Designing a minibinder against a TetR family protein

The target is a bacterial regulatory protein of the TetR family. Its site is a largely helical surface, where alanines and leucines lie among polar and charged residues.

Target sequence: MNANPVVDTRQQILDTARAIIVSKGFAAVGLSEILAAAGVPKGSFYHWFRSKDQFGEALLERHFEGYLEQTDALLAAPGQNAAARLLAFFGRWHALQSGDDLTERCLVVKLSAEVCDLSESMRATLEHGTTQVLARLEGCLRQGISDGELTRCPDPAEVAEQLYQQWLGATLLARVQRSSGPLDRALAQTRLWLAHQVGPA

Starting binder, 87 residues: MSEPIRALLQQYIDKLRRGGSPRNLRSQMRALLDILEPFADNSPEIRDLIREYSARIADAENFSNPDRRRAFVREFAEDAEEAIRRQ

Predicted structure:
């Protein structure tokens, strides 16, 4: 028996919709289609969500909530230096985006170009979520510098942005090329770059 | 080695044991070694693993047929698990 049936059903709709939206995009997906896939009466969309925009915002908020929890597990791993934590974070990214599992596809890469001109609330949610990811990357780099590990590392905020841009680009190209190659190269380049930042200047 | 990183490395090893295309297996093996590199300075086992396998992963002959590919993957997975266990 569910502890809170309304929360469980709303969450089930969002989780079901993720797979469909990863495949079809946001603009093309039908609300009745999502409800049918979730096993919920087709006419009940507005019982669960105030609008398609609010649904999209909720979808992205749930995505970032889970993503940031997993990000923190790796980037804040105790007893590990910054290079190891960063390579684990990007290693997980490589693992998830190199596979054939559509449910693991990156919503940021899939949706950003589509929704930022269609929905201000979804654009703002993407901006907030991606800013939070960048902050974690920057924080890990700053700790590595402060610990005397990444003594050659330049401005950590700029580096965090450059790494994030590189990996988003590699993810996009991996989909376009149907190949893990761009992700393989991004991981190798990240490894080599981090190694160069370690040690005496 | 922290538990989240150990869990990630084990996920790669588990994927390798399930099999896959030669390209996917090679990609996963290379990625696992890339993740392990920061540990090499303080672990002879990790350093030796990376040295032993980097060239062999690049060699297409180790993936040339299903039997050779399966044997190579098994050898790598066992050695990687042992090196990680010692951390």
């Amino acid at each position: 028996m569910n502890a809170n049936p309304v929360v469980d059903t709303r969450q089930q709709i969002l989780d079901t919709a993720r797979a469909i939206i990863v495949s079809k995009g946001f603009a093309a997906v039908g609300l009745s289609e999502i409800l049918a896939a979730a096993g919920v009466p087709k006419g009940s969309f507005y019982h669960w969500f105030r609008s398609k925009d609010q649904f999209g915002e909720a979808l992205l908020e749930r995505h970032f909530e889970g993503y940031l929890e997993q990000t923190d597990a790796l980037l804040a791993a105790p007893g590990q230096n910054a290079a190891a934590r960063l390579l684990a974070f990007f290693g997980r990214w490589h693992a998830l985006q190199s596979g054939d599992d559509l449910t693991e596809r990156c919503l940021v890469v899939k949706l950003s170009a589509e929704v930022c001109d269609l929905s201000e609330s979804m654009r703002a949610t993407l901006e907030h979520g991606t800013t939070q990811v960048l902050a974690r990357l920057e924080g890990c780099l700053r700790q590595g510098i402060s610990d005397g590990e990444l003594t050659r590392c330049p401005d950590p905020a700029e580096v965090a942005e450059q790494l994030y841009q590189q990996w988003l680009g590699a993810t996009l190209l991996a989909r376009v090329q149907r190949s893990s190659g761009p992700l393989d190269r991004a991981l190798a380049q990240t490894r080599l770059w981090l190694a160069h930042q370690v040690g005496p200047a | 080695m922290s538990e989240p990183i150990r869990a990630l490395l084990q996920q790669y090893i588990d994927k390798l044991r399930r099999g896959g295309s030669p390209r996917n297996l090679r990609s996963q093996m290379r990625a696992l070694l890339d993740i392990l590199e920061p540990f090499a300075d303080n672990s002879p086992e990790i350093r030796d693993l990376i040295r032993e396998y980097s060239a062999r992963i690049a060699d297409a002959e180790n993936f040339s047929n299903p039997d050779r590919r399966r044997a190579f993957v098994r050898e790598f997975a066992e050695d990687a698990e042992e090196a990680i266990r010692r951390q």

The binder meets the site with its first two helices and a short leading loop. Each step makes substitutions in the best binder so far, called the incumbent. None of these binders has been made or tested, and all structures and outcomes are computed.

1. Is the S2A, Q11M variant predicted to bind more strongly than the starting design? Result: Yes, stronger, and it becomes the incumbent. In the leading loop, S2 touches the target's Q80, while A2 reaches A77 as well. On helix 1, Q11 has no steady partner, while M11 brushes the target's A95 and L96. Both substitutions bring less polar side chains to nonpolar neighbors, so either could explain the gain.

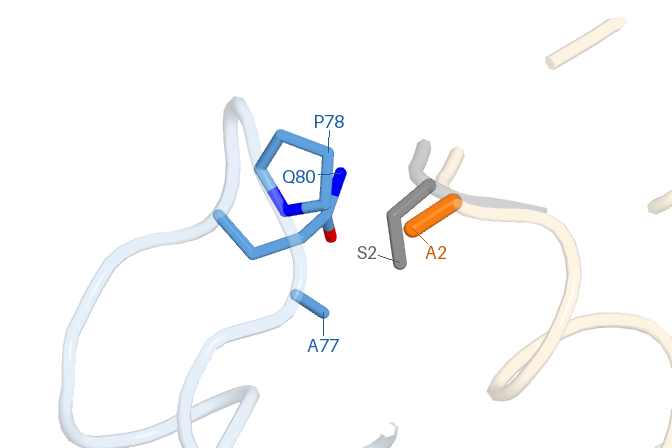
S2A near target A77, P78 and Q80, with the old side chain gray, the new one orange and target residues blue. In every panel, a dashed line is a polar contact in that particular model; the description keeps to bonds found in a majority of the models.

2. If we introduce A2S, M11L, Y12N and E37D, should we expect the binder to improve? Result: No, expect a decline. S2 trades the target's A77 for P78, and L11 makes no lasting contact. Y12 hydrogen-bonds to the target's H94 and the backbone of G91 and A95, whereas N12 only grazes A95. D37 still touches the target's R191. Thinner contact along helix 1 is a plausible cause.

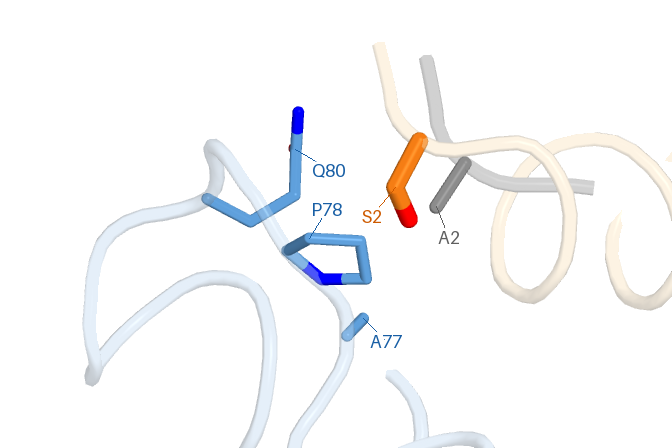
A2S beside target A77, P78 and Q80.

3. True or false: the Y12M, R23E, D34L, I35V variant would outperform the incumbent in predicted binding. Result: True, it would, and all four substitutions carry forward. M12 gives up the tyrosine's hydrogen bonds but stays against the target's A95. On helix 2, E23 removes a positive charge near the target's R185, L34 lies against L187 and R191 without the old salt bridge, and V35 touches A88 instead of G91. The binder's L8 now reaches target L74, and its K15 pairs with target E104. Less repulsion and a better nonpolar fit may both contribute.

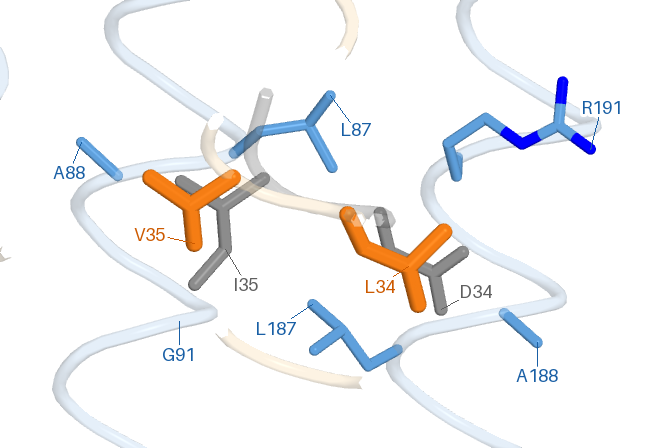
D34L and I35V among target L87, A88, G91, L187, A188 and R191.

4. Is the M11Q, V35I variant a stronger predicted binder than the incumbent? Result: No, weaker. Both substitutions restore starting residues. Q11 loses methionine's light contact with the target's R92, A95 and L96. I35 touches target G91 as well as A88, but the binder's I5 loses target A77. The extra methyl group may disturb the fit, or the missing methionine may be responsible.

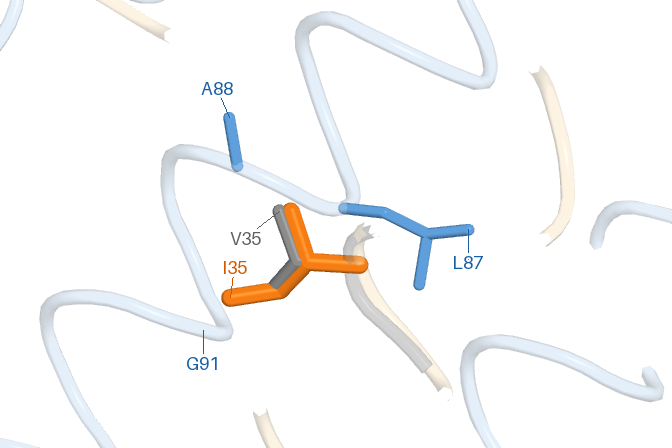
V35I facing target L87, A88 and G91.

5. With P22A, Q28L, R30K and N42D, should we expect better binding? Result: No, expect no meaningful change, so the incumbent stays. Binder positions 22 and 42 have no steady partner before or after. L28 rests on the target's A95 where Q28 skims S98 and G99, and K30 adds a faint contact with D184. These new contacts bring no evident net benefit.

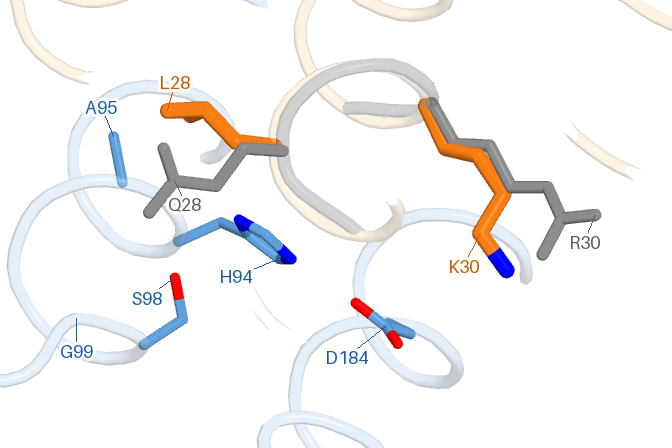
Q28L and R30K near target H94, A95, S98, G99 and D184.

6. True or false: the A2I, F39N variant would beat the incumbent in modelled binding. Result: False, it would fall far short. I2 loses the target's A77 and Q80. On helix 2, F39 covers the target's Q80 and A84, but the small, polar N39 scarcely reaches Q80. The binder's P4 and I5 also lose contacts, suggesting that this whole end of the interface loosens.

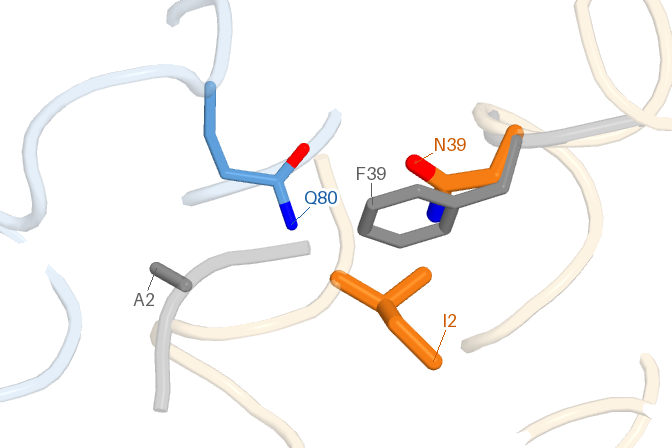
A2I and F39N near target Q80, with the two binders superimposed.

7. Is the A31R, E37L variant predicted to be a stronger binder? Result: No, far weaker, and the model cannot place it reliably. In the incumbent's helix 2, A31 sits against the target's H94 and E37 forms a salt bridge with R191. Arginine may be too large for the first spot, and leucine cannot supply the second's charge, but the new contacts are unknown.

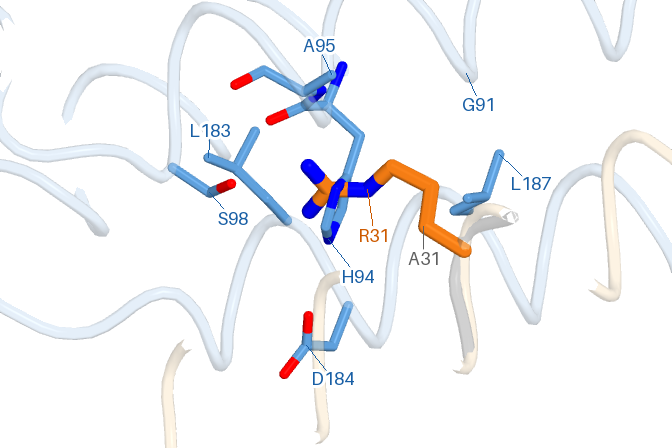
A31R, drawn on the incumbent's pose, among target G91, H94, A95, S98, D184 and L187.

8. If we introduce P4A and K15M, should we expect an improvement? Result: No, expect a steep decline, with no dependable binding pose. At the start of helix 1, P4 touches the target's A73; farther along, K15 pairs with E104. Methionine cannot form that salt bridge, and alanine lacks proline's rigid ring. Either loss could matter.

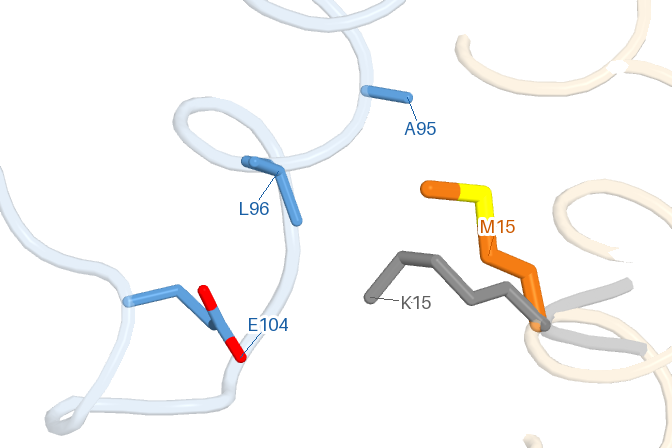
K15M near target A95, L96 and E104.

9. True or false: the P4L, F39R variant would outperform the incumbent. Result: False, it is predicted to underperform by a wide margin. L4 still touches the target's A73. R39 hydrogen-bonds to target Q80 but gives up phenylalanine's contact with A84, and the binder's A2 and I5 both lose Q80. As in step 6, replacing F39 accompanies a looser leading end, though neither step isolates it.

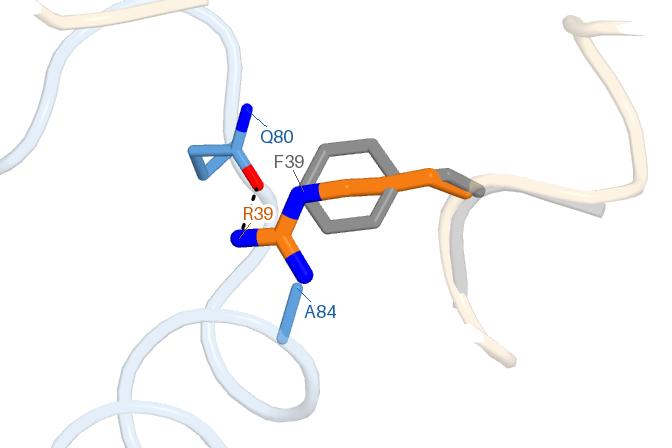
F39R beside target Q80 and A84.

10. Is the P4I, K15R, E23Q, S27D variant a stronger predicted binder? Result: No, weaker. I4 adds the target's L74, R15 keeps the E104 salt bridge while gaining a hydrogen bond to A95's backbone, and Q23, like E23, stays clear. On helix 2, S27 hydrogen-bonds to the target's H94, S180 and D184; D27 keeps only the S180 bond and puts a negative charge beside D184. That repulsion, plus contacts lost by the binder's A2, L8 and M12, may outweigh the additions.

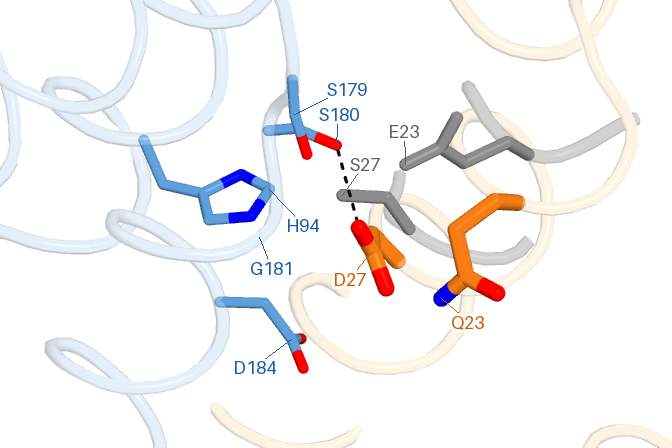
S27D and E23Q, with target H94, S179, S180, G181 and D184.

11. Should we expect A2N and S27N to improve the binder? Result: No, expect a decline. N2 exchanges contact with the target's A77 and Q80 for a hydrogen bond to P78's backbone. N27 bonds to target D184 but not to H94 or S180. Asparagine avoids the charge clash, yet seems less suited than serine's small hydroxyl to linking these partners.

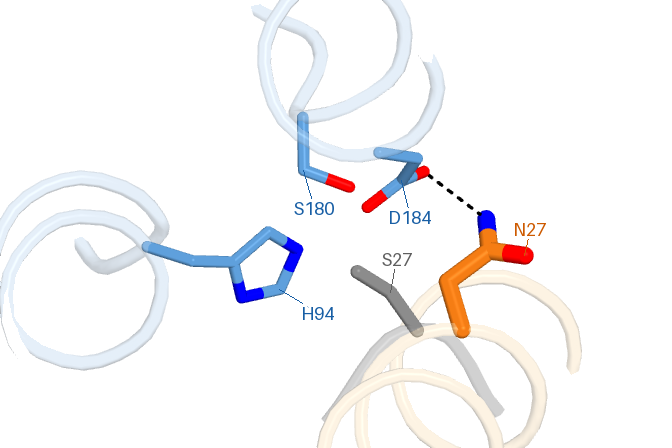
S27N among target H94, S180 and D184.

12. True or false: the L8P, L34V variant would bind the target better in the model. Result: False, it would underperform. P8 keeps the target's L74 and R92 but loses A88, while V34 keeps leucine's partners, L187 and R191. Proline within a helix breaks backbone hydrogen bonding, which may explain why contacts shift along helix 1.

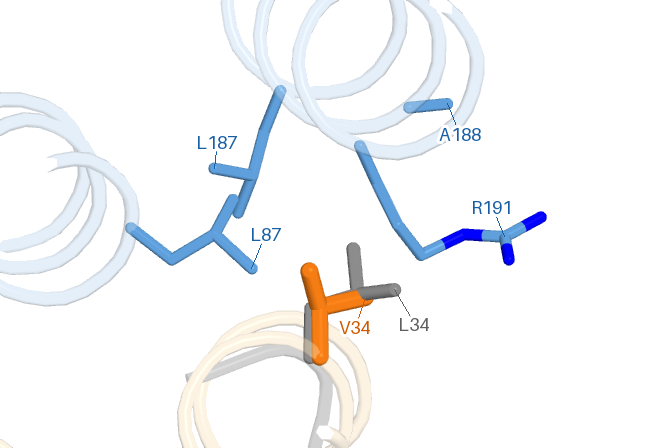
L34V near target L87, L187, A188 and R191.

13. Is the A2L, P4Q, I5L, M12L variant predicted to be stronger than the incumbent? Result: No, far weaker. L2 and Q4 keep their predecessors' partners. On helix 1, however, I5 nestles against the target's A77, Q80 and A88, while L5 only brushes the last two. L12 likewise has a looser hold on target A95 than M12. Side-chain shape seems to matter even among hydrophobic residues.

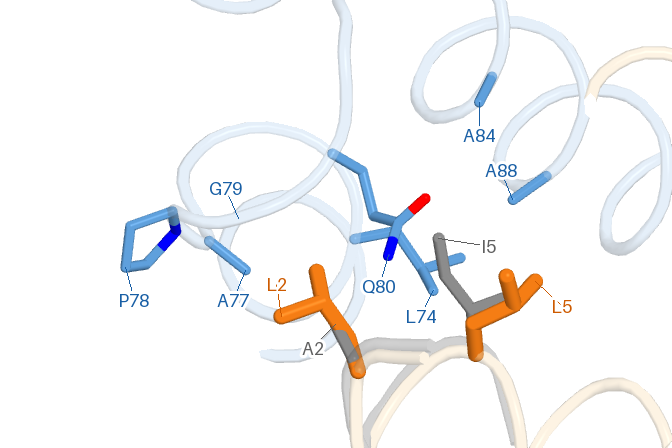
A2L and I5L near target L74, A77, P78, Q80, A84 and A88.

14. If we introduce P4L and M11Y, should we expect tighter binding? Result: No, expect a decline. L4 keeps the target's A73. Y11 replaces methionine's light touches with firmer contact on target L96 and a hydrogen bond to E104. Meanwhile the binder's A2, L8 and M12 lose target A77, L74 and A95, respectively, so a local gain may come at the expense of the helix's overall seating.

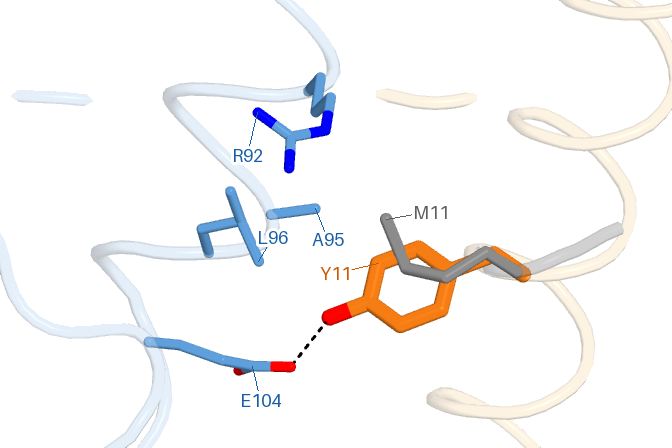
M11Y beside target R92, A95, L96 and E104.

15. True or false: the A2S, I5W, S27M, Q28H variant would outperform the incumbent. Result: False, its predicted binding is far poorer, and it docks differently. S2 and W5 leave the target's Q80 for P78. M27 abandons serine's hydrogen bonds for target L96, G99 and D101, while H28 meets D101 and E104. The bulkier residues at 5 and 27 may not fit the original arrangement.

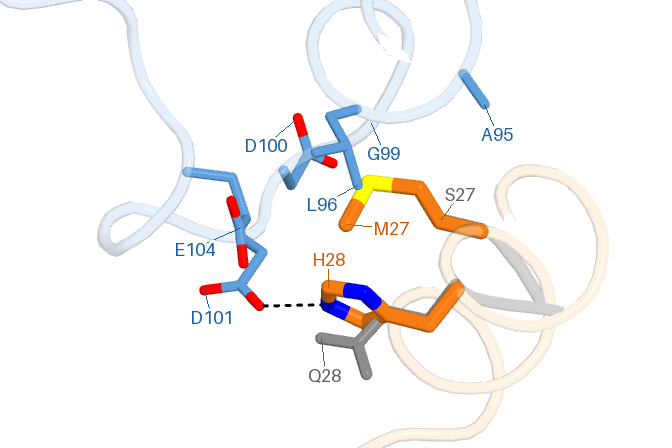
S27M and Q28H near target L96, G99, D101 and E104, with the two binders superimposed.

16. Is the P22A, L34D variant a stronger predicted binder? Result: No, equivalent, and the incumbent stays. Position 22 again makes no steady contact. D34 keeps the target's L187 and R191 and forms a salt bridge with R191, while the binder's E37 loses its own. One bridge apparently substitutes for the other. The tie also suggests that D34L contributes little to the gain in step 3.

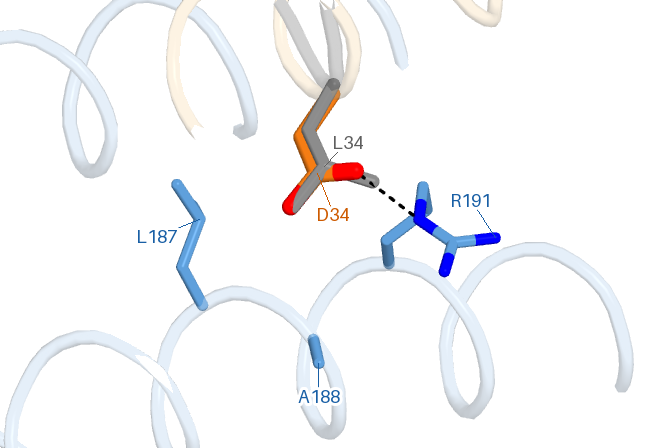
L34D beside target L187, A188 and R191.

17. With I5T, N24D, L34R and E37S, should we expect the binder to improve? Result: No, expect a large decline, and the model finds no trustworthy pose. T5 is smaller and more polar than the isoleucine it replaces, and D24 adds charge where N24 skims the target's S98 and G99. R34 and S37 would leave the target's R191 with a positive neighbor and no acidic partner. These explanations rest on chemistry alone.

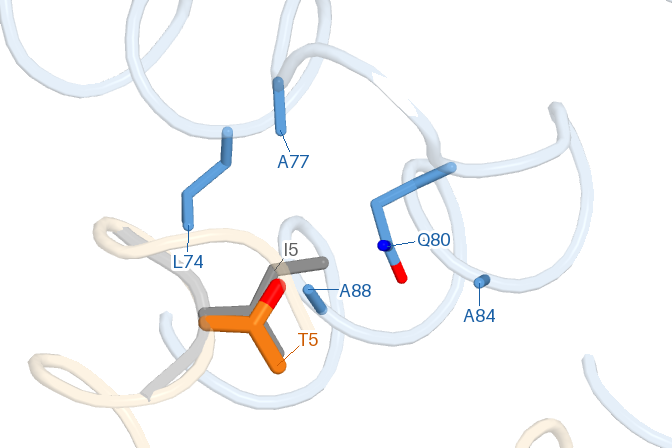
I5T, drawn on the incumbent's pose, near target L74, A77, Q80, A84 and A88.

The best design is the incumbent from step 3, carrying S2A, Q11M, Y12M, R23E, D34L and I35V. Its interface is modelled with confidence, and its predicted binding is far better than the starting design's.

Final sequence: MAEPIRALLQMMIDKLRRGGSPENLRSQMRALLLVLEPFADNSPEIRDLIREYSARIADAENFSNPDRRRAFVREFAEDAEEAIRRQ

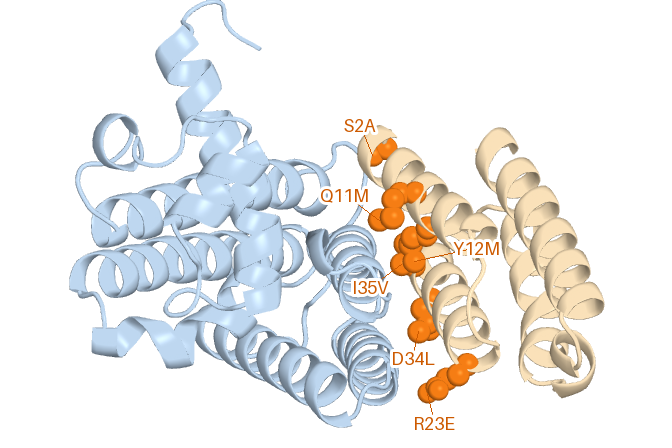
The final complex, with the target pale blue, the binder pale orange and side chains that differ from the start as orange spheres.

What does this target want? Because substitutions come in groups, preferences at single positions are inferences. The predictions favor a close nonpolar fit over the target's stretch from A73 to A95: a small A2, proline at 4, hydrophobic I5, L8 and M12 with M11 alongside, compact A31 and V35, and the rings of P38 and F39.

Around that core they favor K15 opposite target E104, a small hydroxyl at 27 for target H94, S180 and D184, and an acidic partner for target R191, supplied by E37 or D34. Position 34 accepts leucine or aspartate, and positions 22, 28, 30 and 42 appear tolerant.

The predictions discourage bulk at binder positions 5, 27 and 31, proline at 8, polar replacements for F39, and like charges near the target's D184, R185 or R191. They also caution against trading an existing fit for a new hydrogen bond.